The target is curlin from an unclassified Halomonas.

Target sequence: MKYLLLLACLLVTPTVFGNDLAIGSELEGNRASAGSNSAVIHQVGTSNRAISIQGGHGNSATIAQLGQSNRASVRQGAYGNEAAILQSGGYLRADITQSGASHNASIVQEGYDKEATINQLGVSGAAAVLQLGGDHTPISVTQFSRGRASIQVIQH

Starting binder: SSAAEALARLREILEVLRRFRRMLERYLEFAERSGDPEVERVLRRMIRGIDREIAEVEERIREAEEESS

Predicted starting complex, target first:
């Protein structure tokens, strides 16, 4: 029997914006060709920052940041994971962590002063967070999947 | 080789932008079926923004191809 585990966590952080960012001494170096990982980052505007850290093999990360002072982080381990972050606006923070295999995650943020986190464990999970309106409440999704689980969170 | 590297980078960026456009289109279809006009409006605005970036990158590719010929 296959269970769809829906876990949508609305995290209100009264004091701290995001954790300390991963130090980016390996920003370009984390595209090491071992294991056929792929990372593509496209930044338009000013002061956008992105980090992609890929272990294992067959992982894909794509990040597009359009605007100013946006921050994106992708961490992938094991294999076959796909992550996509699209930020359009300013002061947006997005973090994707995929532990395991064959996960698919996307974060889409429009506007300003928003924060989203996806953490996937297990195998074959799909998770999406869309922050498209005036609500600035941070969103955190943790998904444990044993097969083909899916969750989509739309905030507006 | 520098020109070839620049052209390869531009084509890679174009593919990424097209992937994001397809993803936004799927979300728009979902929002249309759900009858959520505020979400529809924002997604259409984002698609227009992506289309502007695609056009910009396509123009840079044409310029690079002409310089290489």
């Amino acid at each position: 029997m296959k269970y769809l585990l829906l876990l949508a966590c609305l995290l209100v952080t009264p004091t701290v914006f995001g954790n300390d960012l991963a130090i980016g001494s390996e920003l370009e170096g984390n595209r090491a060709s071992a294991g056929s990982n792929s990372a593509v980052i496209h930044q338009v505007g000013t002061s956008n920052r992105a980090i992609s850290i890929q272990g294992g093999h067959g992982n894909s990360a794509t990040i597009a940041q359009l605007g100013q002072s946006n921050r994106a982080s992708v961490r992938q381990g094991a294999y076959g994971n796909e992550a996509a972050i699209l930020q359009s606006g300013g002061y947006l923070r997005a973090d994707i962590t995929q532990s395991g295999a064959s996960h698919n995650a996307s974060i889409v943020q429009e506007g300003y002063d928003k924060e989203a986190t996806i953490n996937q464990l297990g195998v074959s999970g799909a998770a999406a967070v869309l922050q498209l309106g005036g609500d600035h409440t941070p969103i955190s999704v943790t998904q444990f999947s044993r097969g083909r689980a899916s969750i989509q969170v739309i905030q507006h | 080789s520098s020109a070839a590297e620049a052209l390869a980078r531009l084509r890679e960026i174009l593919e990424v932008l097209r992937r994001f456009r397809r993803m936004l289109e799927r979300y728009l279809e979902f929002a249309e079926r759900s009858g959520d006009p505020e979400v529809e409006r924002v997604l259409r605005r984002m698609i227009r923004g992506i289309d502007r970036e695609i056009a910009e990158v396509e123009e840079r590719i044409r310029e690079a191809e002409e310089e290489s010929s």

All structures and binding outcomes here are computed predictions, and none has been measured.

## Mutant 1

Q: What do Glu12Val and Val16Phe, both in the binder's first helix, do to binding?

A: Predicted affinity decreases, and the starting binder remains the working design. Glu12 originally rests against target Val40, and Val16 against Val40 and Thr62. The mutant has no reliable pose. A phenylalanine may be too bulky here, but the two mutations cannot be judged separately.

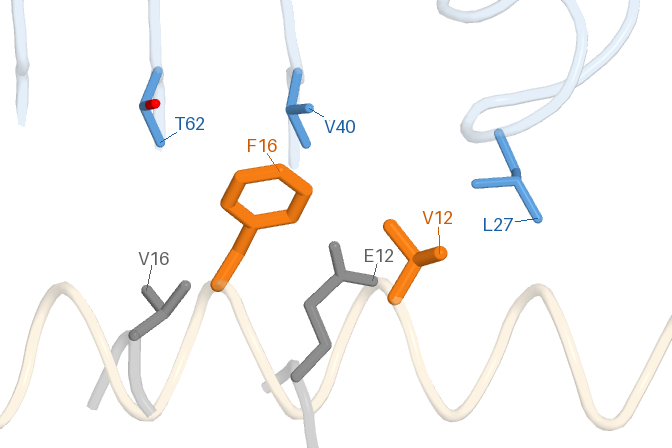
Val16Phe and Glu12Val near target Val40 and Thr62, with old side chains gray, new ones orange and target residues blue. Here and below, any dashes link polar atoms that lie close in one sampled model; the text goes by what most predictions agree on, which may be fewer bonds.

## Mutant 2

Q: How does Ala6Glu, early in helix 1, fare?

A: Predicted affinity is essentially unchanged, and Ala6 stays. Neither side chain makes a lasting contact with the target, so the added charge probably sits in solvent.

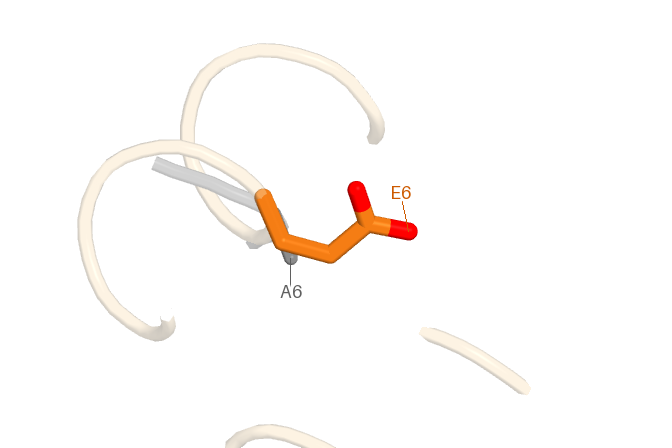
Ala6Glu, with no target residue near enough to draw.

## Mutant 3

Q: What follows from Val16Ile and Phe20Tyr in helix 1, with Glu38Asn and Leu43Ile in helix 2?

A: Predicted affinity decreases sharply, and all four are discarded. In the working design, Phe20 lies on a largely nonpolar target patch of Thr62, Ile63, Ala64, Ala84, Ile85 and Leu86. Val16 meets target Val40 and Thr62, Leu43 meets Leu132, and Glu38 grazes His156. The mutant cannot be placed with confidence. Burying a tyrosine hydroxyl could be costly, though any of the mutations may contribute.

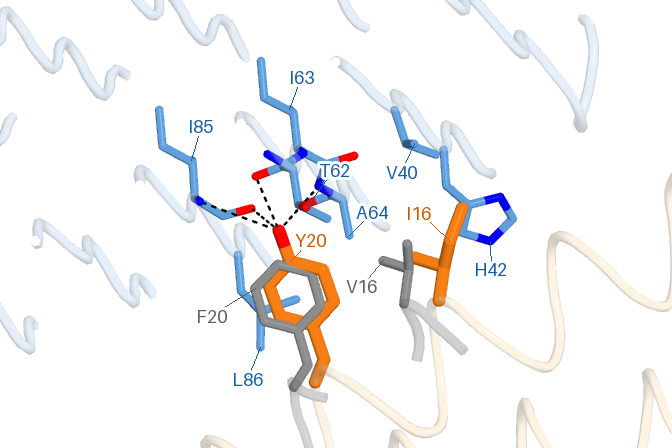
Phe20Tyr and Val16Ile among target Val40, Thr62, Ala64 and Leu86.

## Mutant 4

Q: Does pairing Glu38Asp with Glu53Ile in helix 2 change binding?

A: It brings a large decrease in predicted affinity, so neither is kept. Glu38 had only brushed target His156, while Glu53 lay against Val44 and Leu66. Isoleucine might seem suited to those nonpolar neighbors, yet no dependable pose emerges, and the contacts do not explain why.

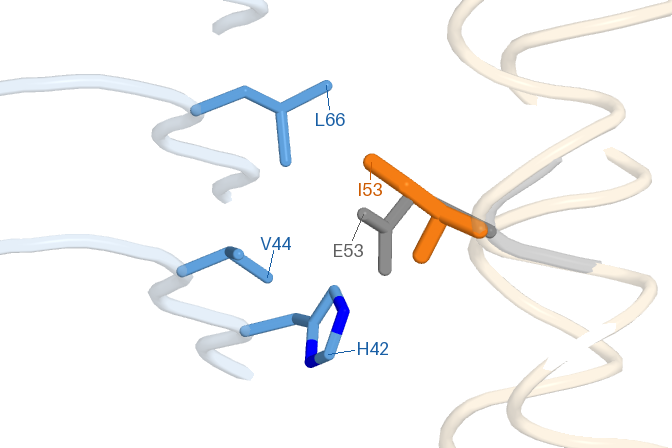
Glu53Ile, overlaid on the earlier pose, near target His42, Val44 and Leu66.

## Mutant 5

Q: What happens with Met46Leu and Gly49Arg in the middle of helix 2?

A: Predicted affinity increases greatly, and this becomes the working design. Met46 touched target Leu86, Val108 and Glu110, of which Leu46 keeps Glu110. Gly49 had no stable partner, whereas Arg49 reaches target Leu66. Arginine's long chain can cover a nonpolar surface, and replacing glycine tends to steady a helix. Both effects are plausible, but the credit belongs to the pair.

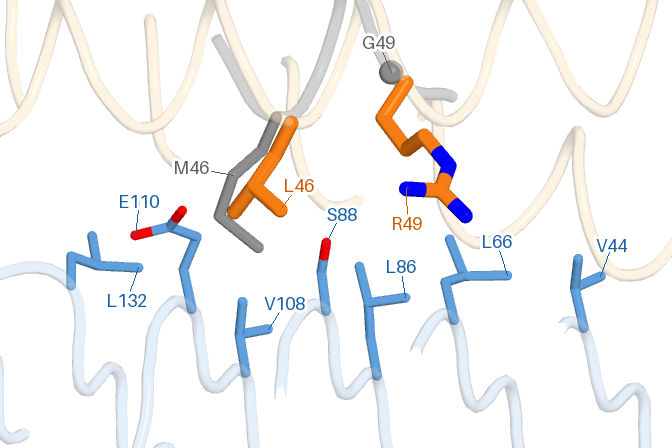
Met46Leu and Gly49Arg near target Leu66, Leu86, Val108 and Glu110.

## Mutant 6

Q: What comes of Leu17Phe in helix 1, Asp36Tyr in the loop, and Leu43Lys and Ile50Gln in helix 2?

A: Predicted affinity decreases steeply, and the set is dropped. Beforehand, Asp36 hydrogen-bonds to target His156, while Leu17, Leu43 and Ile50 sit against target His42, Leu132 and Leu86, respectively. Afterward, the pose is uncertain. Putting polar side chains against two target leucines is one possible cause.

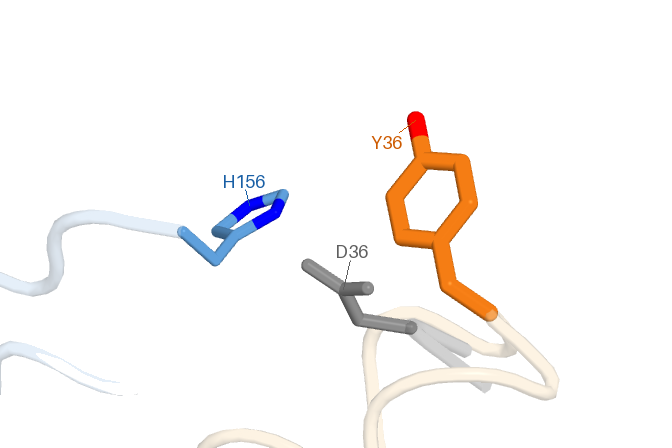
Asp36Tyr, overlaid on the earlier pose, beside target His156.

## Mutant 7

Q: What is the effect of Glu56Gln in helix 2?

A: Predicted affinity holds about level, so the working design keeps Glu56. Neither residue engages the target consistently, which probably explains why the charge matters little.

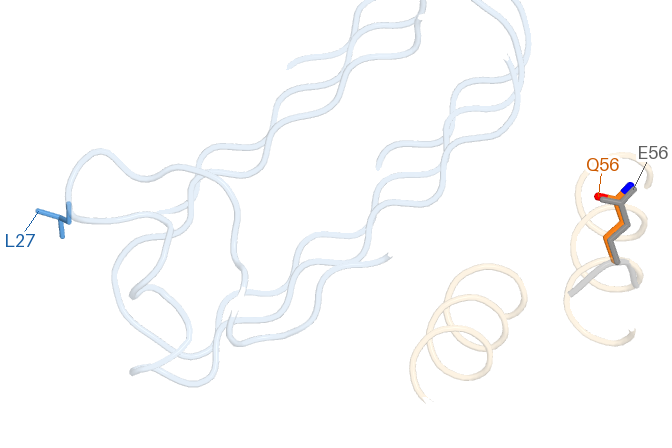
Glu56Gln with target Leu27.

## Mutant 8

Q: How do Leu46Ile and Arg60Met, both in helix 2, affect binding?

A: There is a large decrease in predicted affinity, and both are rejected. Ile46 touches target Glu110 as Leu46 did, and position 60 has no steady partner in either form. Elsewhere, binder Phe30 loses target Ile154 and Asp36 loses its hydrogen bond to His156. Isoleucine branches close to the backbone and might shift the helix, but this pair cannot establish that.

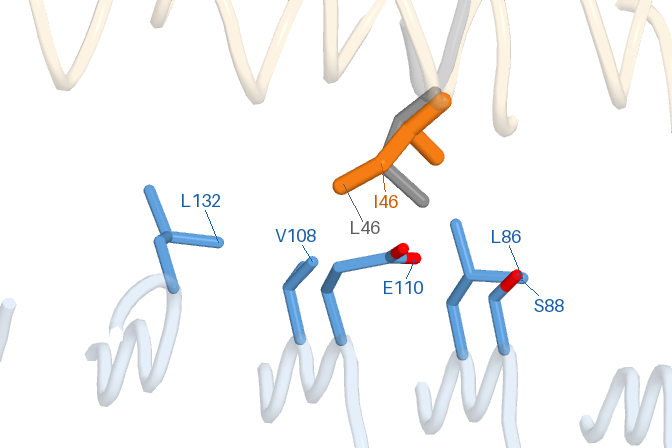
Leu46Ile near target Leu86, Val108 and Glu110.

## Mutant 9

Q: What does Phe30Gln do near the end of helix 1?

A: Predicted affinity increases, and Gln30 joins the working design. Phe30 leaned on target Ile154, while glutamine only skims Ile154 and Gln152. Lighter contact does not itself explain a gain, though a polar side chain may suit this edge of the interface.

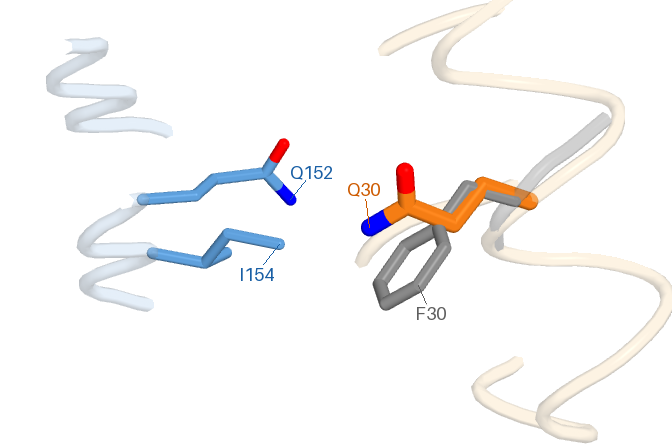
Phe30Gln beside target Gln152 and Ile154.

## Mutant 10

Q: What about Arg60Met alone, late in helix 2?

A: Predicted affinity decreases, so Arg60 stays. The arginine has no regular target contact, and methionine merely grazes target Tyr3, outside the main site. The contacts offer no clear cause. This mutation may also account for part of the loss in mutant 8.

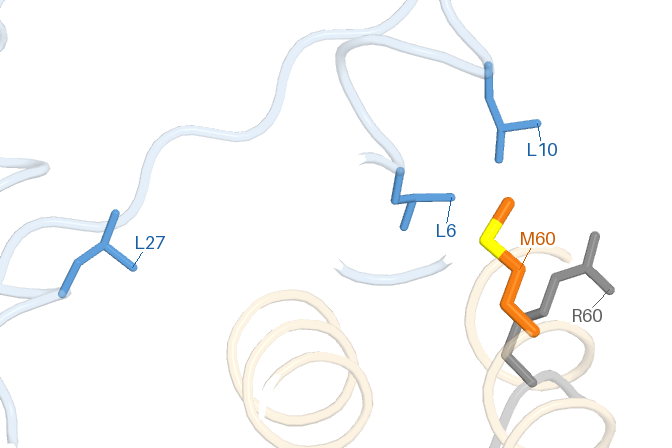
Arg60Met with target Leu6, Leu10 and Leu27.

## Mutant 11

Q: How does the charge reversal Glu53Arg in helix 2 turn out?

A: Predicted affinity decreases markedly, and Glu53 is retained. Glutamate contacts target Val44 and Leu66, but arginine keeps only Val44. Binder Ile50 also loses target Leu86, although Arg49 gains a hydrogen bond to Ser88. Glu53 is about one turn from Arg49 and may help position it through charge pairing, which neither arginine nor the earlier isoleucine could provide.

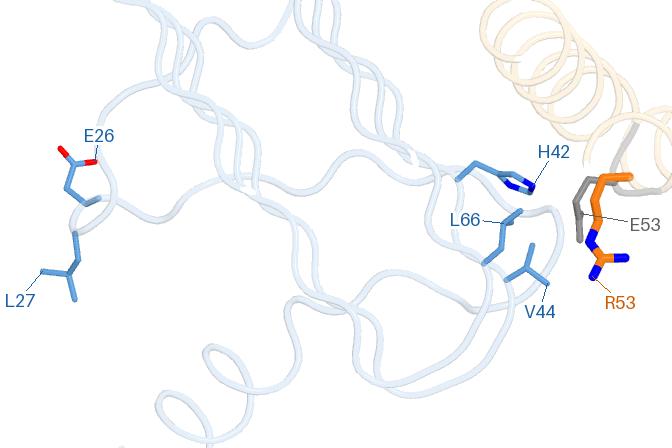
Glu53Arg near target His42, Val44 and Leu66.

## Mutant 12

Q: What results from Tyr27Arg in helix 1?

A: The result is a decrease in predicted affinity, and Tyr27 remains. Tyrosine lies against target Leu130 and hydrogen-bonds to Ser106. Arginine still meets Leu130 but bonds to Gln152 instead. The rigid ring probably fits this spot better than a flexible, charged chain.

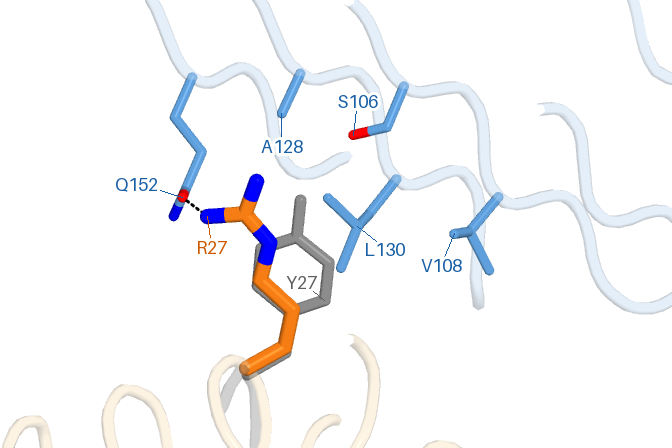
Tyr27Arg among target Ser106, Leu130 and Gln152.

## Mutant 13

Q: How does binding respond to Val42Ser in helix 2?

A: Predicted affinity increases, and Ser42 is carried forward. Valine pressed on target Glu110 and Leu132, whereas serine touches only Leu132. Binder Glu53 also loses target Val44. These losses do not account for the gain, but a small polar residue may leave charged Glu110 more room and better access to water.

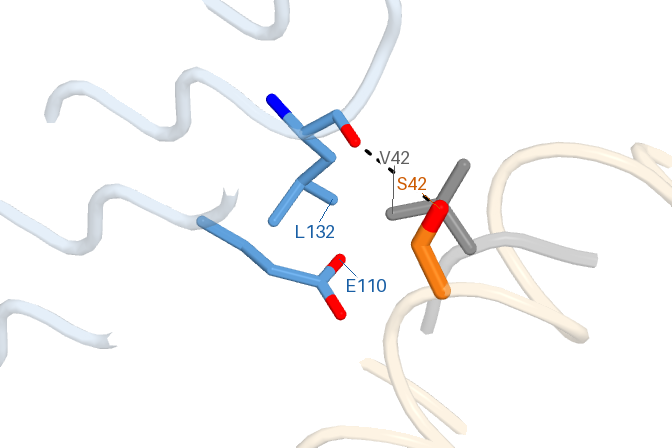
Val42Ser beside target Glu110 and Leu132.

## Mutant 14

Q: What does Ile13Ala in helix 1 change?

A: Predicted affinity barely moves, and the mutation is not adopted. Alanine still contacts target His42, suggesting that isoleucine's bulk is unnecessary. Binder Arg19 gains a hydrogen bond to target Thr62, Glu53 regains Val44 and Arg60 meets Phe17, while Asp36 loses its bond to His156.

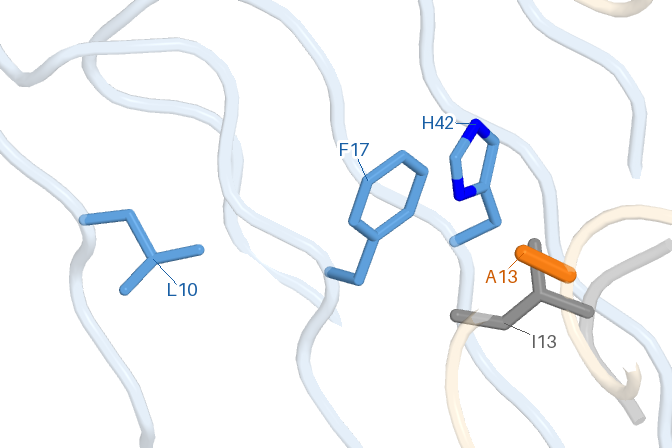
Ile13Ala with target Leu10, Phe17 and His42.

## Mutant 15

Q: What happens with Arg49Asn in helix 2?

A: Predicted affinity decreases, and the working design keeps Arg49. Asparagine hydrogen-bonds to target Ser88 but gives up arginine's contact with Leu66. A side chain long enough to cover that leucine seems to be worth more than the new bond.

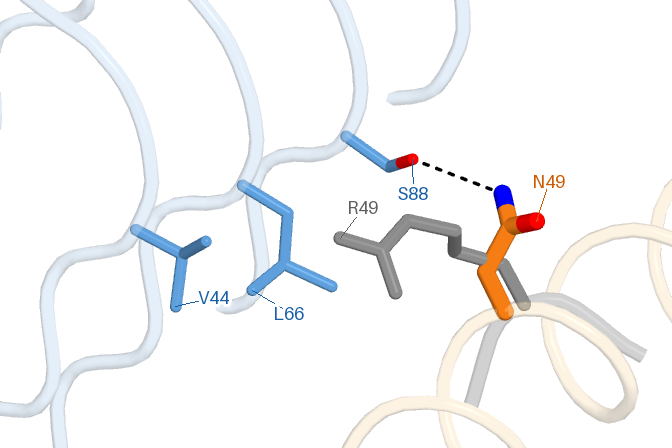
Arg49Asn near target Val44, Leu66 and Ser88.

## Mutant 16

Q: What does Glu56Gln in helix 2 do in the current working design?

A: Again, predicted affinity stays about the same, and Glu56 is left in place. Neither side chain finds a steady target partner.

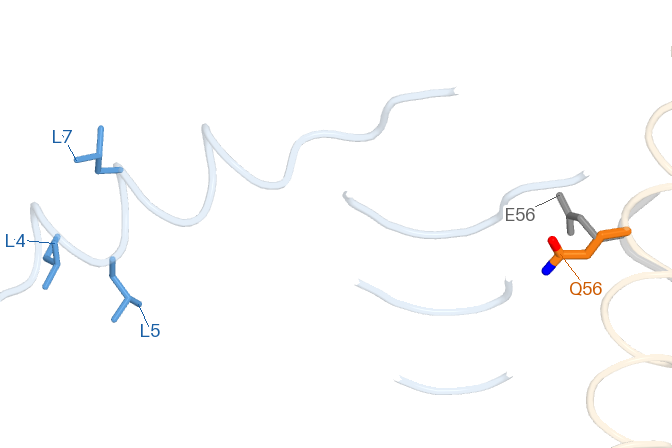
Glu56Gln with target Leu4, Leu5 and Leu7.

## Mutant 17

Q: How does Arg60Tyr in helix 2 fare?

A: A decrease in predicted affinity leaves Arg60 in place. Tyrosine only brushes target Cys9, where arginine had no stable contact. Since methionine also did worse, arginine's charge may support the helix or suit an exposed position, though the contacts cannot confirm this.

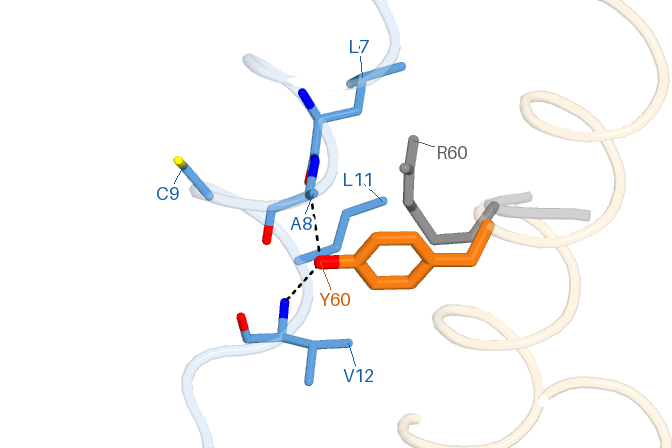
Arg60Tyr near target Leu7, Ala8, Cys9, Leu11 and Val12.

## Mutant 18

Q: What follows from Ile13Ala, Arg19Phe and Glu25Met in helix 1, plus Glu38Asp in helix 2?

A: Predicted affinity increases, and all four enter the working design. Arg19 hardly reached target Thr62, but Phe19 lies on Thr62 and Ala84. Asp38 turns a glancing contact with target His156 into closer packing and a backbone hydrogen bond. Ala13 keeps target His42, and position 25 stays without a steady partner.

Elsewhere, binder Val16 gains target His42, Met23 gains Ser106, and Ser42 hydrogen-bonds to His156. Binder Asp36 loses its bond to His156, and Glu53 loses His42. Ile13Ala alone was neutral, so Phe19 and Asp38 are plausible contributors, but neither is tested alone.

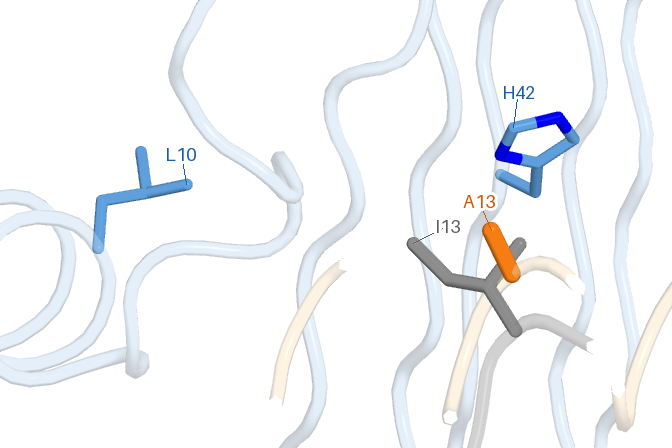
Ile13Ala with target Leu10 and His42.

## Mutant 19

Q: What comes of Phe20Leu in helix 1 with Leu43Tyr, Arg45Pro and Glu53Arg in helix 2?

A: Predicted affinity decreases heavily, and none is kept. In the working design, Phe20 covers the target patch around Ala64 and Leu86, Leu43 meets Leu132, Arg45 forms a salt bridge with Glu110, and Glu53 touches Val44. No trustworthy pose remains. Proline removes that bridge's positive charge and tends to break helices, and Glu53Arg was already unfavorable alone, so several causes are possible.

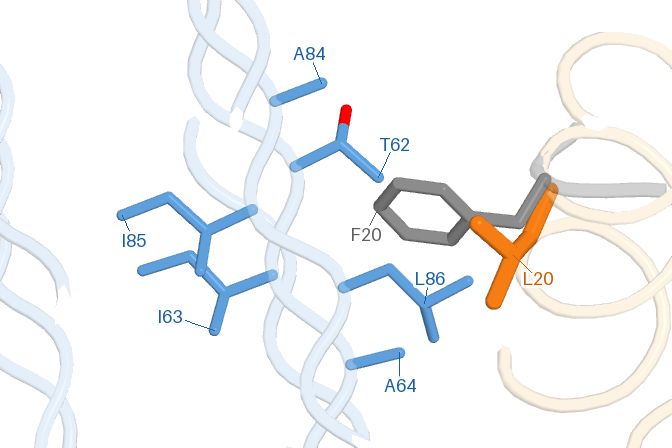
Phe20Leu, overlaid on the earlier pose, near target Thr62, Ala64, Ala84 and Leu86.

## What the target favors

The best design overall is mutant 18, with a confidently modelled interface and far higher predicted affinity than the start. It carries Ile13Ala, Arg19Phe, Glu25Met, Phe30Gln, Glu38Asp, Val42Ser, Met46Leu and Gly49Arg.

Final binder: SSAAEALARLREALEVLRFFRRMLMRYLEQAERSGDPDVERSLRRLIRRIDREIAEVEERIREAEEESS

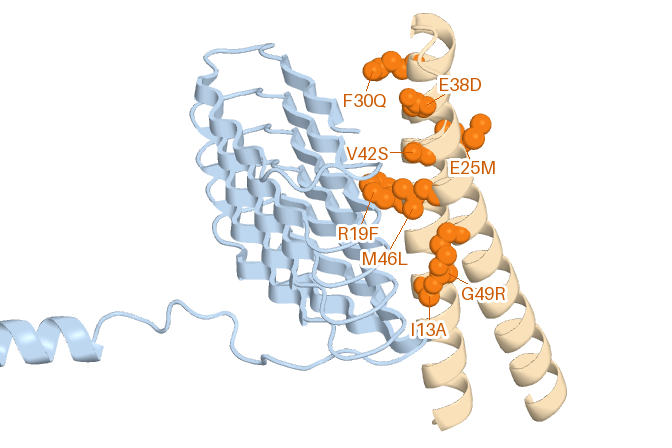
The final complex, with the target pale blue, the binder pale orange and side chains that differ from the start as orange spheres.

The predictions favor two helices laying nonpolar side chains across the target's strands. Binder Phe19 and Phe20 cover the patch around target Thr62 and Ala84, with Val16 and Leu17 alongside at His42. Binder Leu24, Leu46 and Ile50 surround target Leu86, and Leu43 meets Leu132. Most of these were varied only in groups or not at all, so their individual importance is inferred.

Single mutations point to tyrosine at binder position 27, polar glutamine at 30, small serine at 42, long arginine at 49, glutamate at 53 and arginine at 60. The model also pairs binder Arg45 with target Glu110, and binder Asp38 and Ser42 with target His156. Binder positions 6, 13 and 56 tolerate the changes tried.

The predictions argue against arginine at binder position 27 or 53, asparagine at 49, and methionine or tyrosine at 60. More tentatively, they discourage disturbing Phe20, placing polar residues against the target's leucines, or putting proline within a helix.